User: How does a small helical protein cover a patch of aromatic and aliphatic side chains while also accommodating the charged and polar groups among them? That is the problem posed by this site on nucleoside 2-deoxyribosyltransferase from Planctomycetota.

The target sequence: MNVFLAGIIQGSKIEPSIHAQDWRGPIRQALARHAPRADVYCHYSEHPESITYELPKIREVFAEGNRRAAACDVLVAYVPSASMGTAVEMHEAARHGAVVLSITPLKANWVIRAYSDRIFETVEQFEAFLAAGELDALLRAKKRM

The starting minibinder, 80 residues long: SKRPPPSYDQMFDLLEELGLDGDSQEAEALAMAVMLYEGGYSVDEIVEFLAENSKDDRPEQRALYRRIAEAVARVGRANQ

Modelled complex:
């Protein structure tokens, strides 16, 4: 099972702060506990200096992220604020039949509503969803087991 | 349904043309406009969706949404 852990660094108004950028740890821990056989790809872990990239490199990274979103079984989006990159990744995953899970306060946002199979307000709610075995049920419904 | 949208490279060209930061609500609005254009919506309809989604109906913000929607439609028509 391939999990794409999508999220934005620049969508945080405190993006220079390393603490604000550590949202991946709790989500990775929840997946490790409840989906231990998942192959988790975190796009921003592979590009820790992405804010310094020039436009040609930014285009390459965007294209790779979109290819991985289109190929994943599950996309987990951490969306504290809106961004183009996350919106496109969610669209790509959804139109290729992936399970799309959002962790976000933006419950009224059209991208979130249009593409999410489940919307969580907190990582704790996401972990409870995993612990209840609901991810496997969604994967079966989309025939991705 | 037969309305090819701007490609991902073309979306980056539009970000630069429009002067948008890729990690902004306005850049998400560009992505939404591309998706709505593919879905067959008119420029006017796209502008209304963007304004409603952002909850920001100020004249300057609506002018930006129109610039976004018109740029997407221009590129989309060129792809046909």

Advisor: Nonpolar surfaces need matching shapes, and polar groups that lose their water need new partners. Every structure and binding effect here is a computed, presumably reasonable guess, and none is measured. Each variant is made from, and compared with, the best design so far, called the template.

User: In binder helix 1, D13 forms a salt bridge with target R59, and E16 grazes target L55. Quick check on D13H+E16K: gain, loss, or wash?

Advisor: A large predicted loss, with no reliable bound structure. Removing the salt bridge and adding positive charge near an arginine could both hurt, but their effects can't be separated.

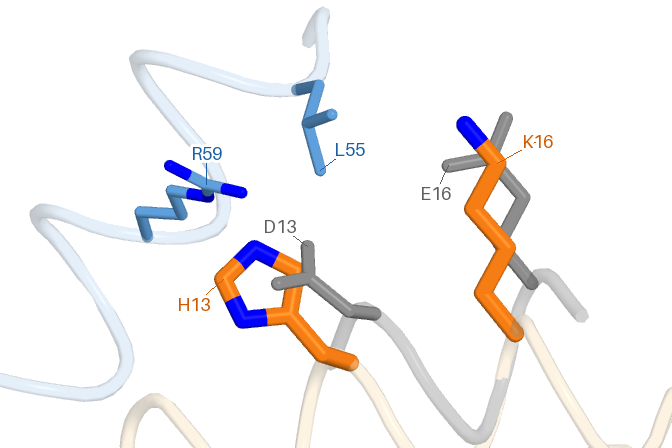
D13H+E16K near target L55 and R59, with old side chains gray, new ones orange and target residues blue. These views use one predicted model apiece and draw its polar contacts as dashes; the discussion ignores those that don't recur across predictions.

User: Binder E28, in helix 2, lies against target A82, S83 and V111 and hydrogen-bonds to N109. Is E28D a stronger or weaker binder than the template?

Advisor: Much weaker, by prediction, and its placement is uncertain. Aspartate keeps the charge but is one methylene shorter, so reaching target N109 probably matters.

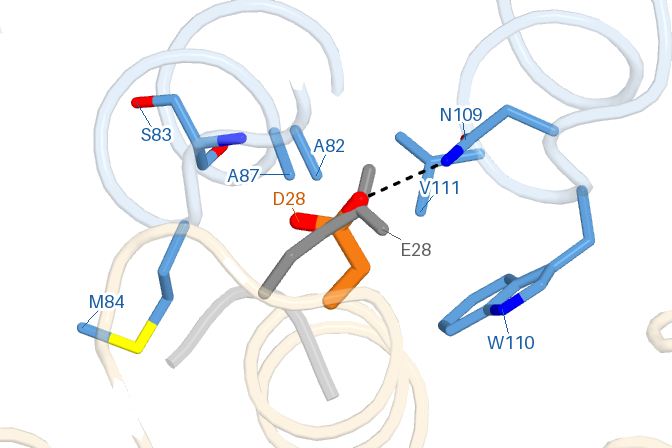
E28D with target A82, S83, N109 and V111.

User: Binder F12, in helix 1, nestles against target I58, R59, F62 and M84. Is F12W expected to keep, gain or lose binding?

Advisor: Likely to lose a great deal. No dependable complex emerges. The larger indole may not fit a space that suits a phenyl ring.

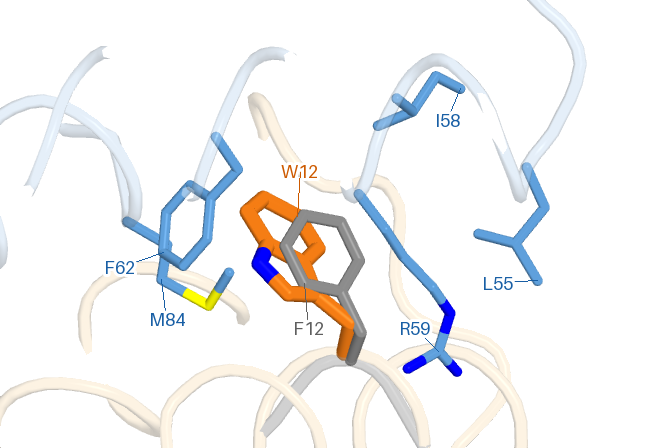
F12W laid onto the template's pose, beside target I58, R59, F62 and M84.

User: The binder's loop residue G22 makes a backbone-to-backbone hydrogen bond with target M84, while M35 in helix 2 touches target A87, H91 and Y115. G22M+M35F: gain, loss, or wash?

Advisor: A large predicted gain, and this becomes the template. Binder M22 trades the hydrogen bond for contact with target I58, and F35 keeps the old partners while adding target V88 and W110. Binder A27 replaces A31 against target M84, binder L36 reaches target W110, and binder M32 leaves target V111. Fuller nonpolar burial is the likely reason, though neither mutation can be credited alone.

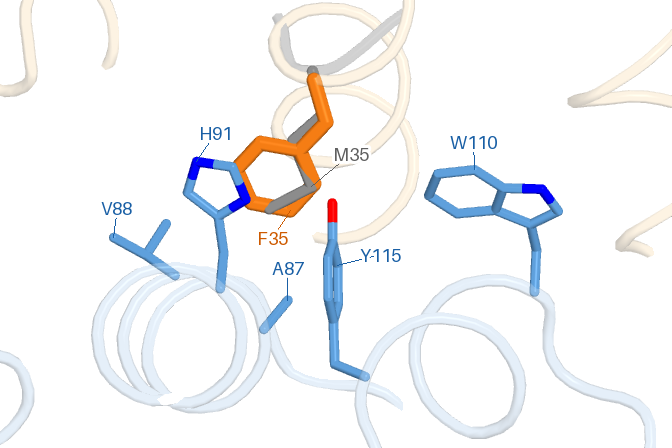
M35F among target A87, V88, H91, W110 and Y115.

User: Binder F12 now touches target L55, I58, R59 and F62. Is F12M stronger or weaker?

Advisor: Predicted to be far weaker, with no trustworthy pose. Methionine is nonpolar too, but on this template its flexible chain apparently can't replace a flat ring.

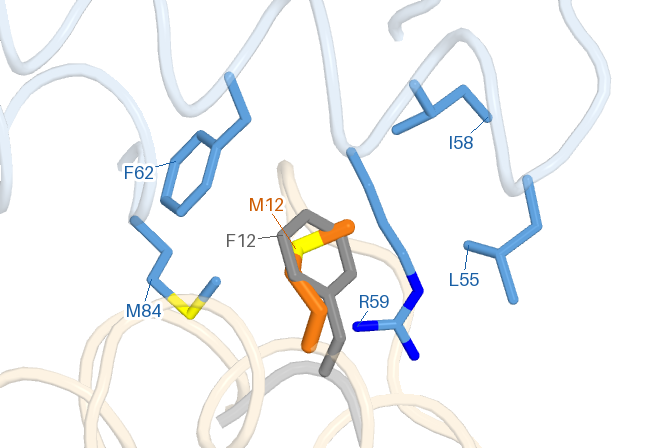
F12M beside target L55, I58, R59 and F62.

User: Binder F35 meets target A87, V88, H91, W110 and Y115, while its helix neighbour Y37 has no lasting contact. Should F35M+Y37N keep, gain or lose binding?

Advisor: It is expected to lose heavily, and the binder isn't placed reliably. Losing the ring at 35 may undo packing, and asparagine, a poor helix former, may unsettle helix 2.

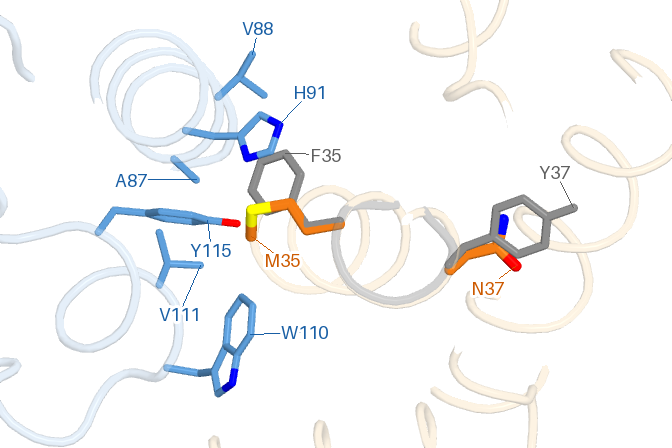
F35M+Y37N overlaid on the template's pose, near target H91, W110 and Y115.

User: Back to binder F12 and its contacts with target L55, I58, R59 and F62. Is F12Q a gain, a loss, or a wash?

Advisor: A large computed loss, leaving no clear contacts to read. A polar amide is probably costly to bury in such greasy surroundings.

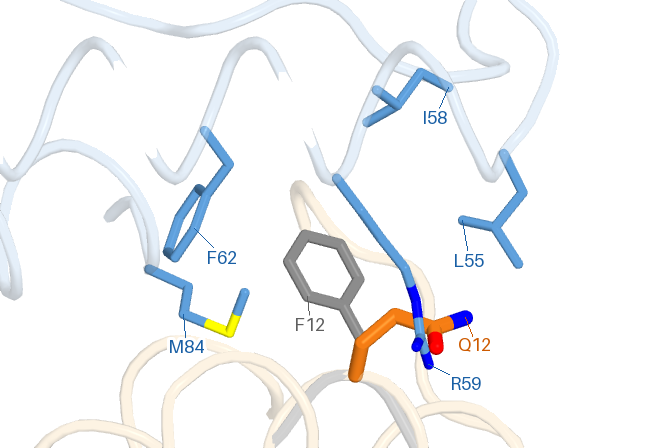
F12Q laid onto the template's pose, with target L55, I58, R59 and F62.

User: F12M+F35M replaces the binder rings facing target F62 and Y115, respectively. Stronger or weaker?

Advisor: Far weaker in the prediction, with no settled binding mode. F12M alone already does comparable harm on this template, so this says little about position 35.

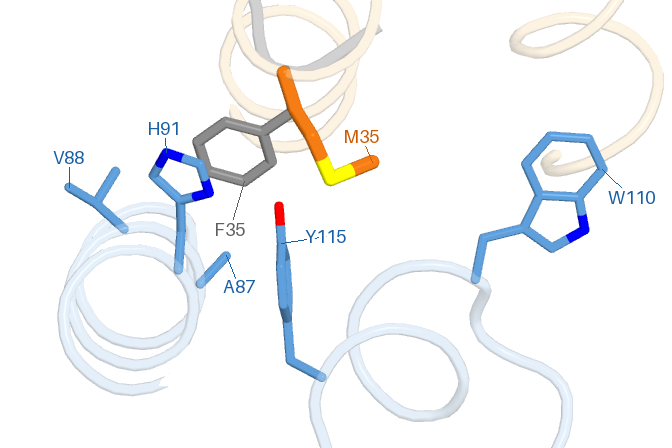
F35M with target A87, V88, H91, W110 and Y115.

User: Binder S24, in the loop, brushes target A82, and A27 in helix 2 rests on target M84. What is expected of S24F+A27M?

Advisor: Binding likely drops sharply, and the geometry is uncertain. Both mutations add bulk near the target's A82 to M84 stretch, so crowding by either is plausible.

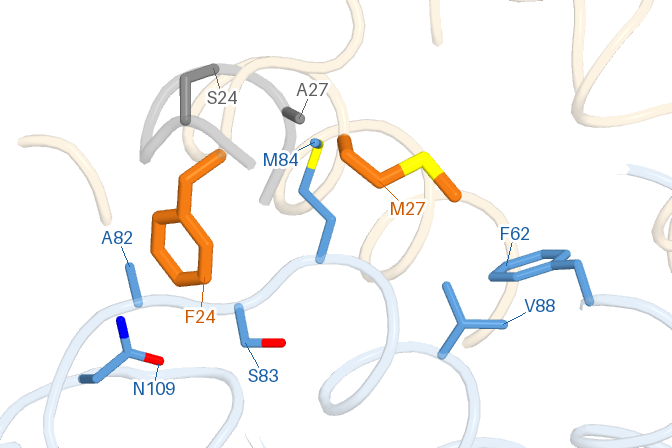
S24F+A27M near target A82, S83 and M84.

User: Binder F12 sits against target L55, I58, R59 and F62, and the binder's loop residue D23 against target K13. F12K+D23Q: gain, loss, or wash?

Advisor: A severe predicted loss, without a credible docked structure. Lysine would bring positive charge into a nonpolar patch beside target R59, although removing the acid near target K13 may contribute.

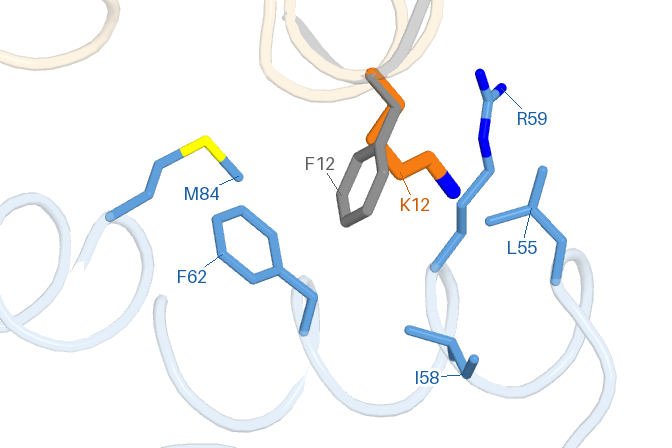
F12K superimposed on the template's pose, near target I58, R59 and F62.

User: D21, in the binder's loop, only skims target K13. Is D21A stronger or weaker?

Advisor: Weaker, as modelled. A21 makes no persistent contact, binder M22 gains target F62, and binder N53 stops resting on target W110. The aspartate may offer a loose charge attraction or help shape the loop.

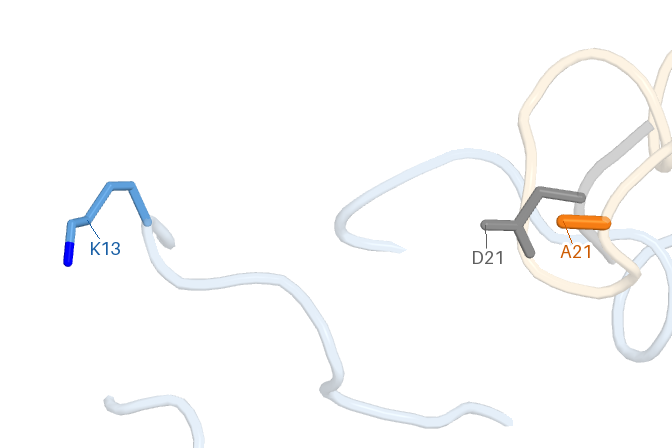
D21A beside target K13.

User: Binder E28 touches target A82 and S83 and hydrogen-bonds to N109, while binder F35 lies by target H91, W110 and Y115. Would E28K+F35Y keep, gain or lose binding?

Advisor: Likely to lose much of it, with no convincing pose. The charge reversal could disrupt the bond to target N109, or the added hydroxyl could be hard to bury.

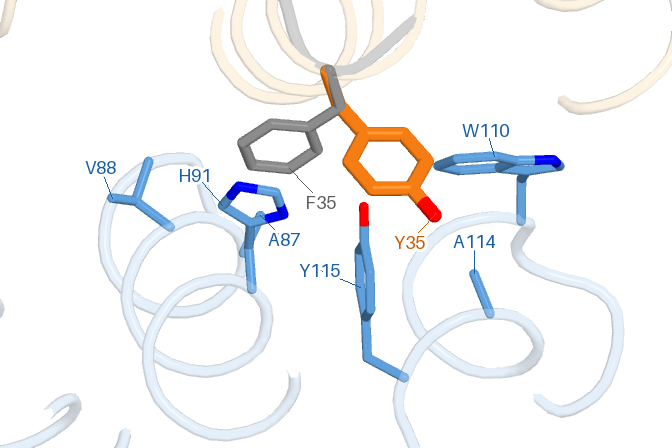
F35Y laid onto the template's pose, among target H91, W110, A114 and Y115.

User: Binder A27 leans on target M84. Quick check on A27G: gain, loss, or wash?

Advisor: A predicted gain, so G27 joins the template. It only grazes target S83 and M84, but binder M22 shifts from target I58 onto F62 and M84 and restores the backbone hydrogen bond to M84. Glycine usually costs helix stability, yet removing the methyl here may let the neighbouring loop settle closer.

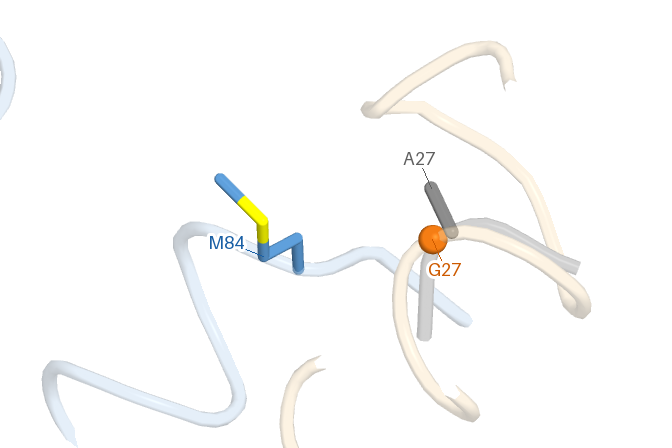
A27G next to target M84.

User: Binder Y8, in helix 1, contacts target F62, N66, V88 and E92, with a hydrogen bond to E92. Is Y8F stronger or weaker?

Advisor: Neither, it is predicted to be about on par, and the template keeps Y8. The ring holds the same neighbours without the hydrogen bond, suggesting that the hydroxyl adds little.

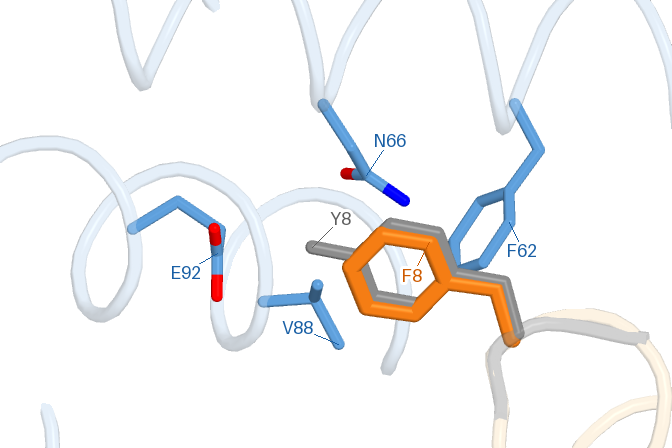
Y8F with target F62, N66, V88 and E92.

User: Binder G39, in helix 2, has no consistent contact with the target. Is G39D expected to keep, gain or lose binding?

Advisor: Likely to gain, and it is carried forward. D39 has no steady partner either, and binder Y8 loses its packing against target E92 while keeping the hydrogen bond. The contacts don't explain the gain, though replacing glycine might steady the helix.

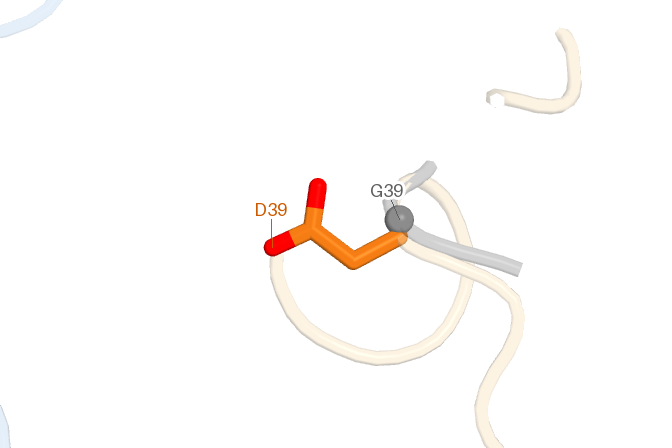
G39D, with no target residue close enough to be drawn.

User: Binder F12 now touches target L55, I58, R59, F62 and M84, and E38 in binder helix 2 forms a salt bridge with target R95. F12M+E38S: gain, loss, or wash?

Advisor: A predicted wash, so the template stands. M12 retains only target R59 and F62, and the salt bridge goes. Elsewhere, binder Y8 and L30 gain packing against target E92 and M84, respectively, and binder S24 forms a backbone hydrogen bond with target A82. These may compensate, but whether the newer template or E38S makes methionine tolerable this time is unresolved.

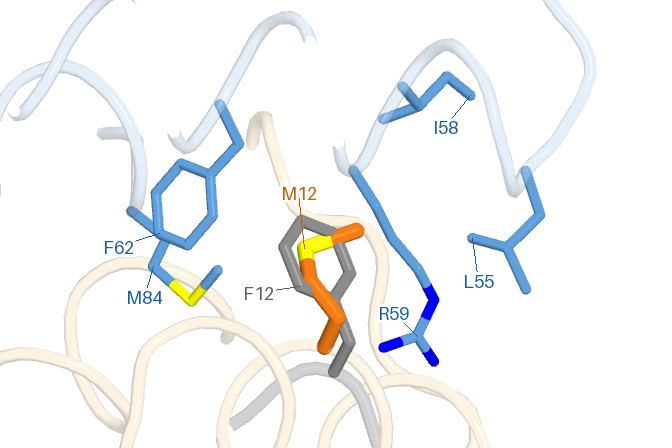
F12M among target L55, I58, R59, F62 and M84.

User: Binder D23 lightly touches target S12, A82 and S83, and binder F35 covers target A87, V88, H91 and Y115. Is D23V+F35V stronger or weaker?

Advisor: Much weaker, by prediction. V23 meets target I8 and S83, but V35 reaches only target H91, and binder L36 loses target W110. New contacts from binder S24 to target A82 and binder L30 to target M84 don't make up the difference. Valine is probably too short at 35, though D23V may share the blame.

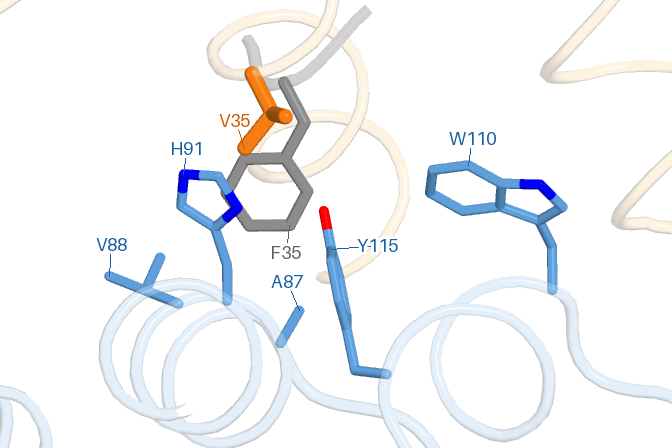
F35V with target A87, V88, H91, W110 and Y115.

User: Binder F49, in helix 3, lies against target W110. Should F49L keep, gain or lose binding?

Advisor: Likely to keep it, and the template is unchanged. L49 hardly reaches target W110, and binder M32 loses target V111. Other binder residues also cover that tryptophan, which may make this ring dispensable.

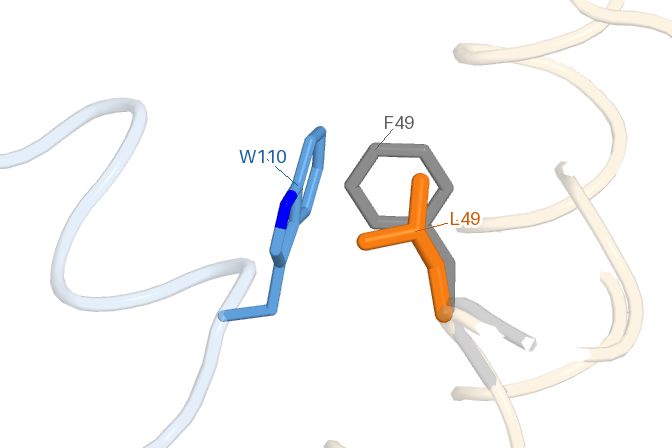
F49L beside target W110.

User: Binder Y8 touches target F62, N66 and V88 and hydrogen-bonds to E92, while K55, in a binder loop, brushes target A108. Y8S+K55N: gain, loss, or wash?

Advisor: A wash in the prediction, and neither mutation is kept. S8 touches only target F62, and N55 has no stable contact. The tyrosine seems less important than its contacts suggest, unless K55N offsets its loss.

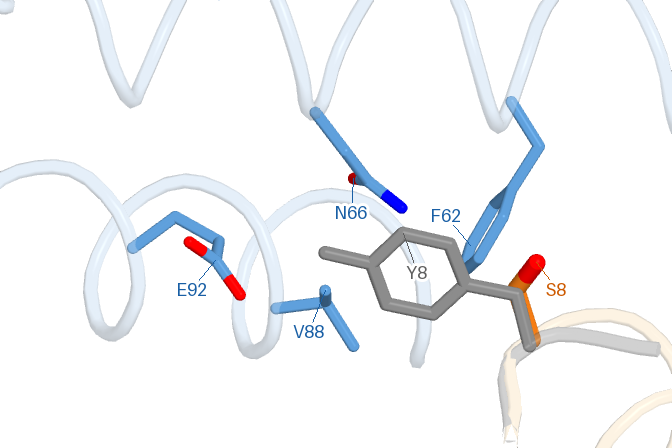
Y8S near target F62, N66, V88 and E92.

User: Which design comes out best overall?

Advisor: The one carrying G22M+A27G+M35F+G39D, which is predicted to bind far better than the start and has a confidently modelled interface.

Its sequence: SKRPPPSYDQMFDLLEELGLDMDSQEGEALAMAVFLYEDGYSVDEIVEFLAENSKDDRPEQRALYRRIAEAVARVGRANQ

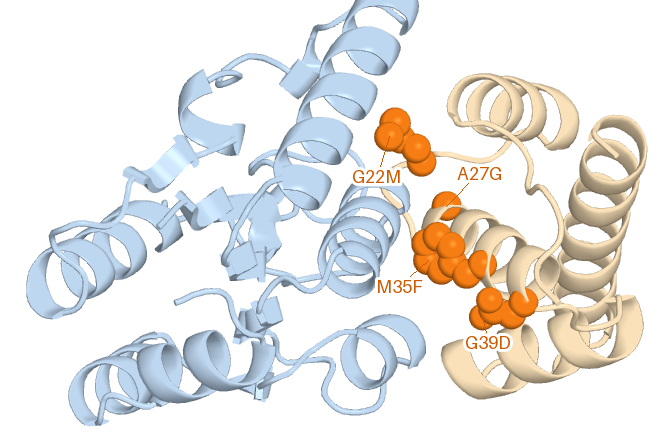
The whole final complex, with the target pale blue, the binder pale orange and side chains that differ from the start as orange spheres.

User: What does this target want from a binder?

Advisor: The predictions favor a closely fitted nonpolar core. Phenylalanine at binder position 12 covers target I58, R59 and F62, with methionine tolerated in only one setting. Phenylalanine at 35, against target A87, V88, H91 and Y115, is favored together with methionine at 22, against target F62 and M84. Around that core, they favor glycine at 27, a glutamate at 28 long enough to reach target N109, aspartates at 21 and 39, and probably an acid at 13 facing target R59. Binder positions 8 and 49 look more forgiving.

The predictions argue against oversized or polar side chains at binder position 12 and a shorter acid at 28. Less certainly, since the evidence comes from paired mutations, they also argue against replacing the phenylalanine at 35, adding bulk at 24 and 27, and putting positive charge near target R59 or N109.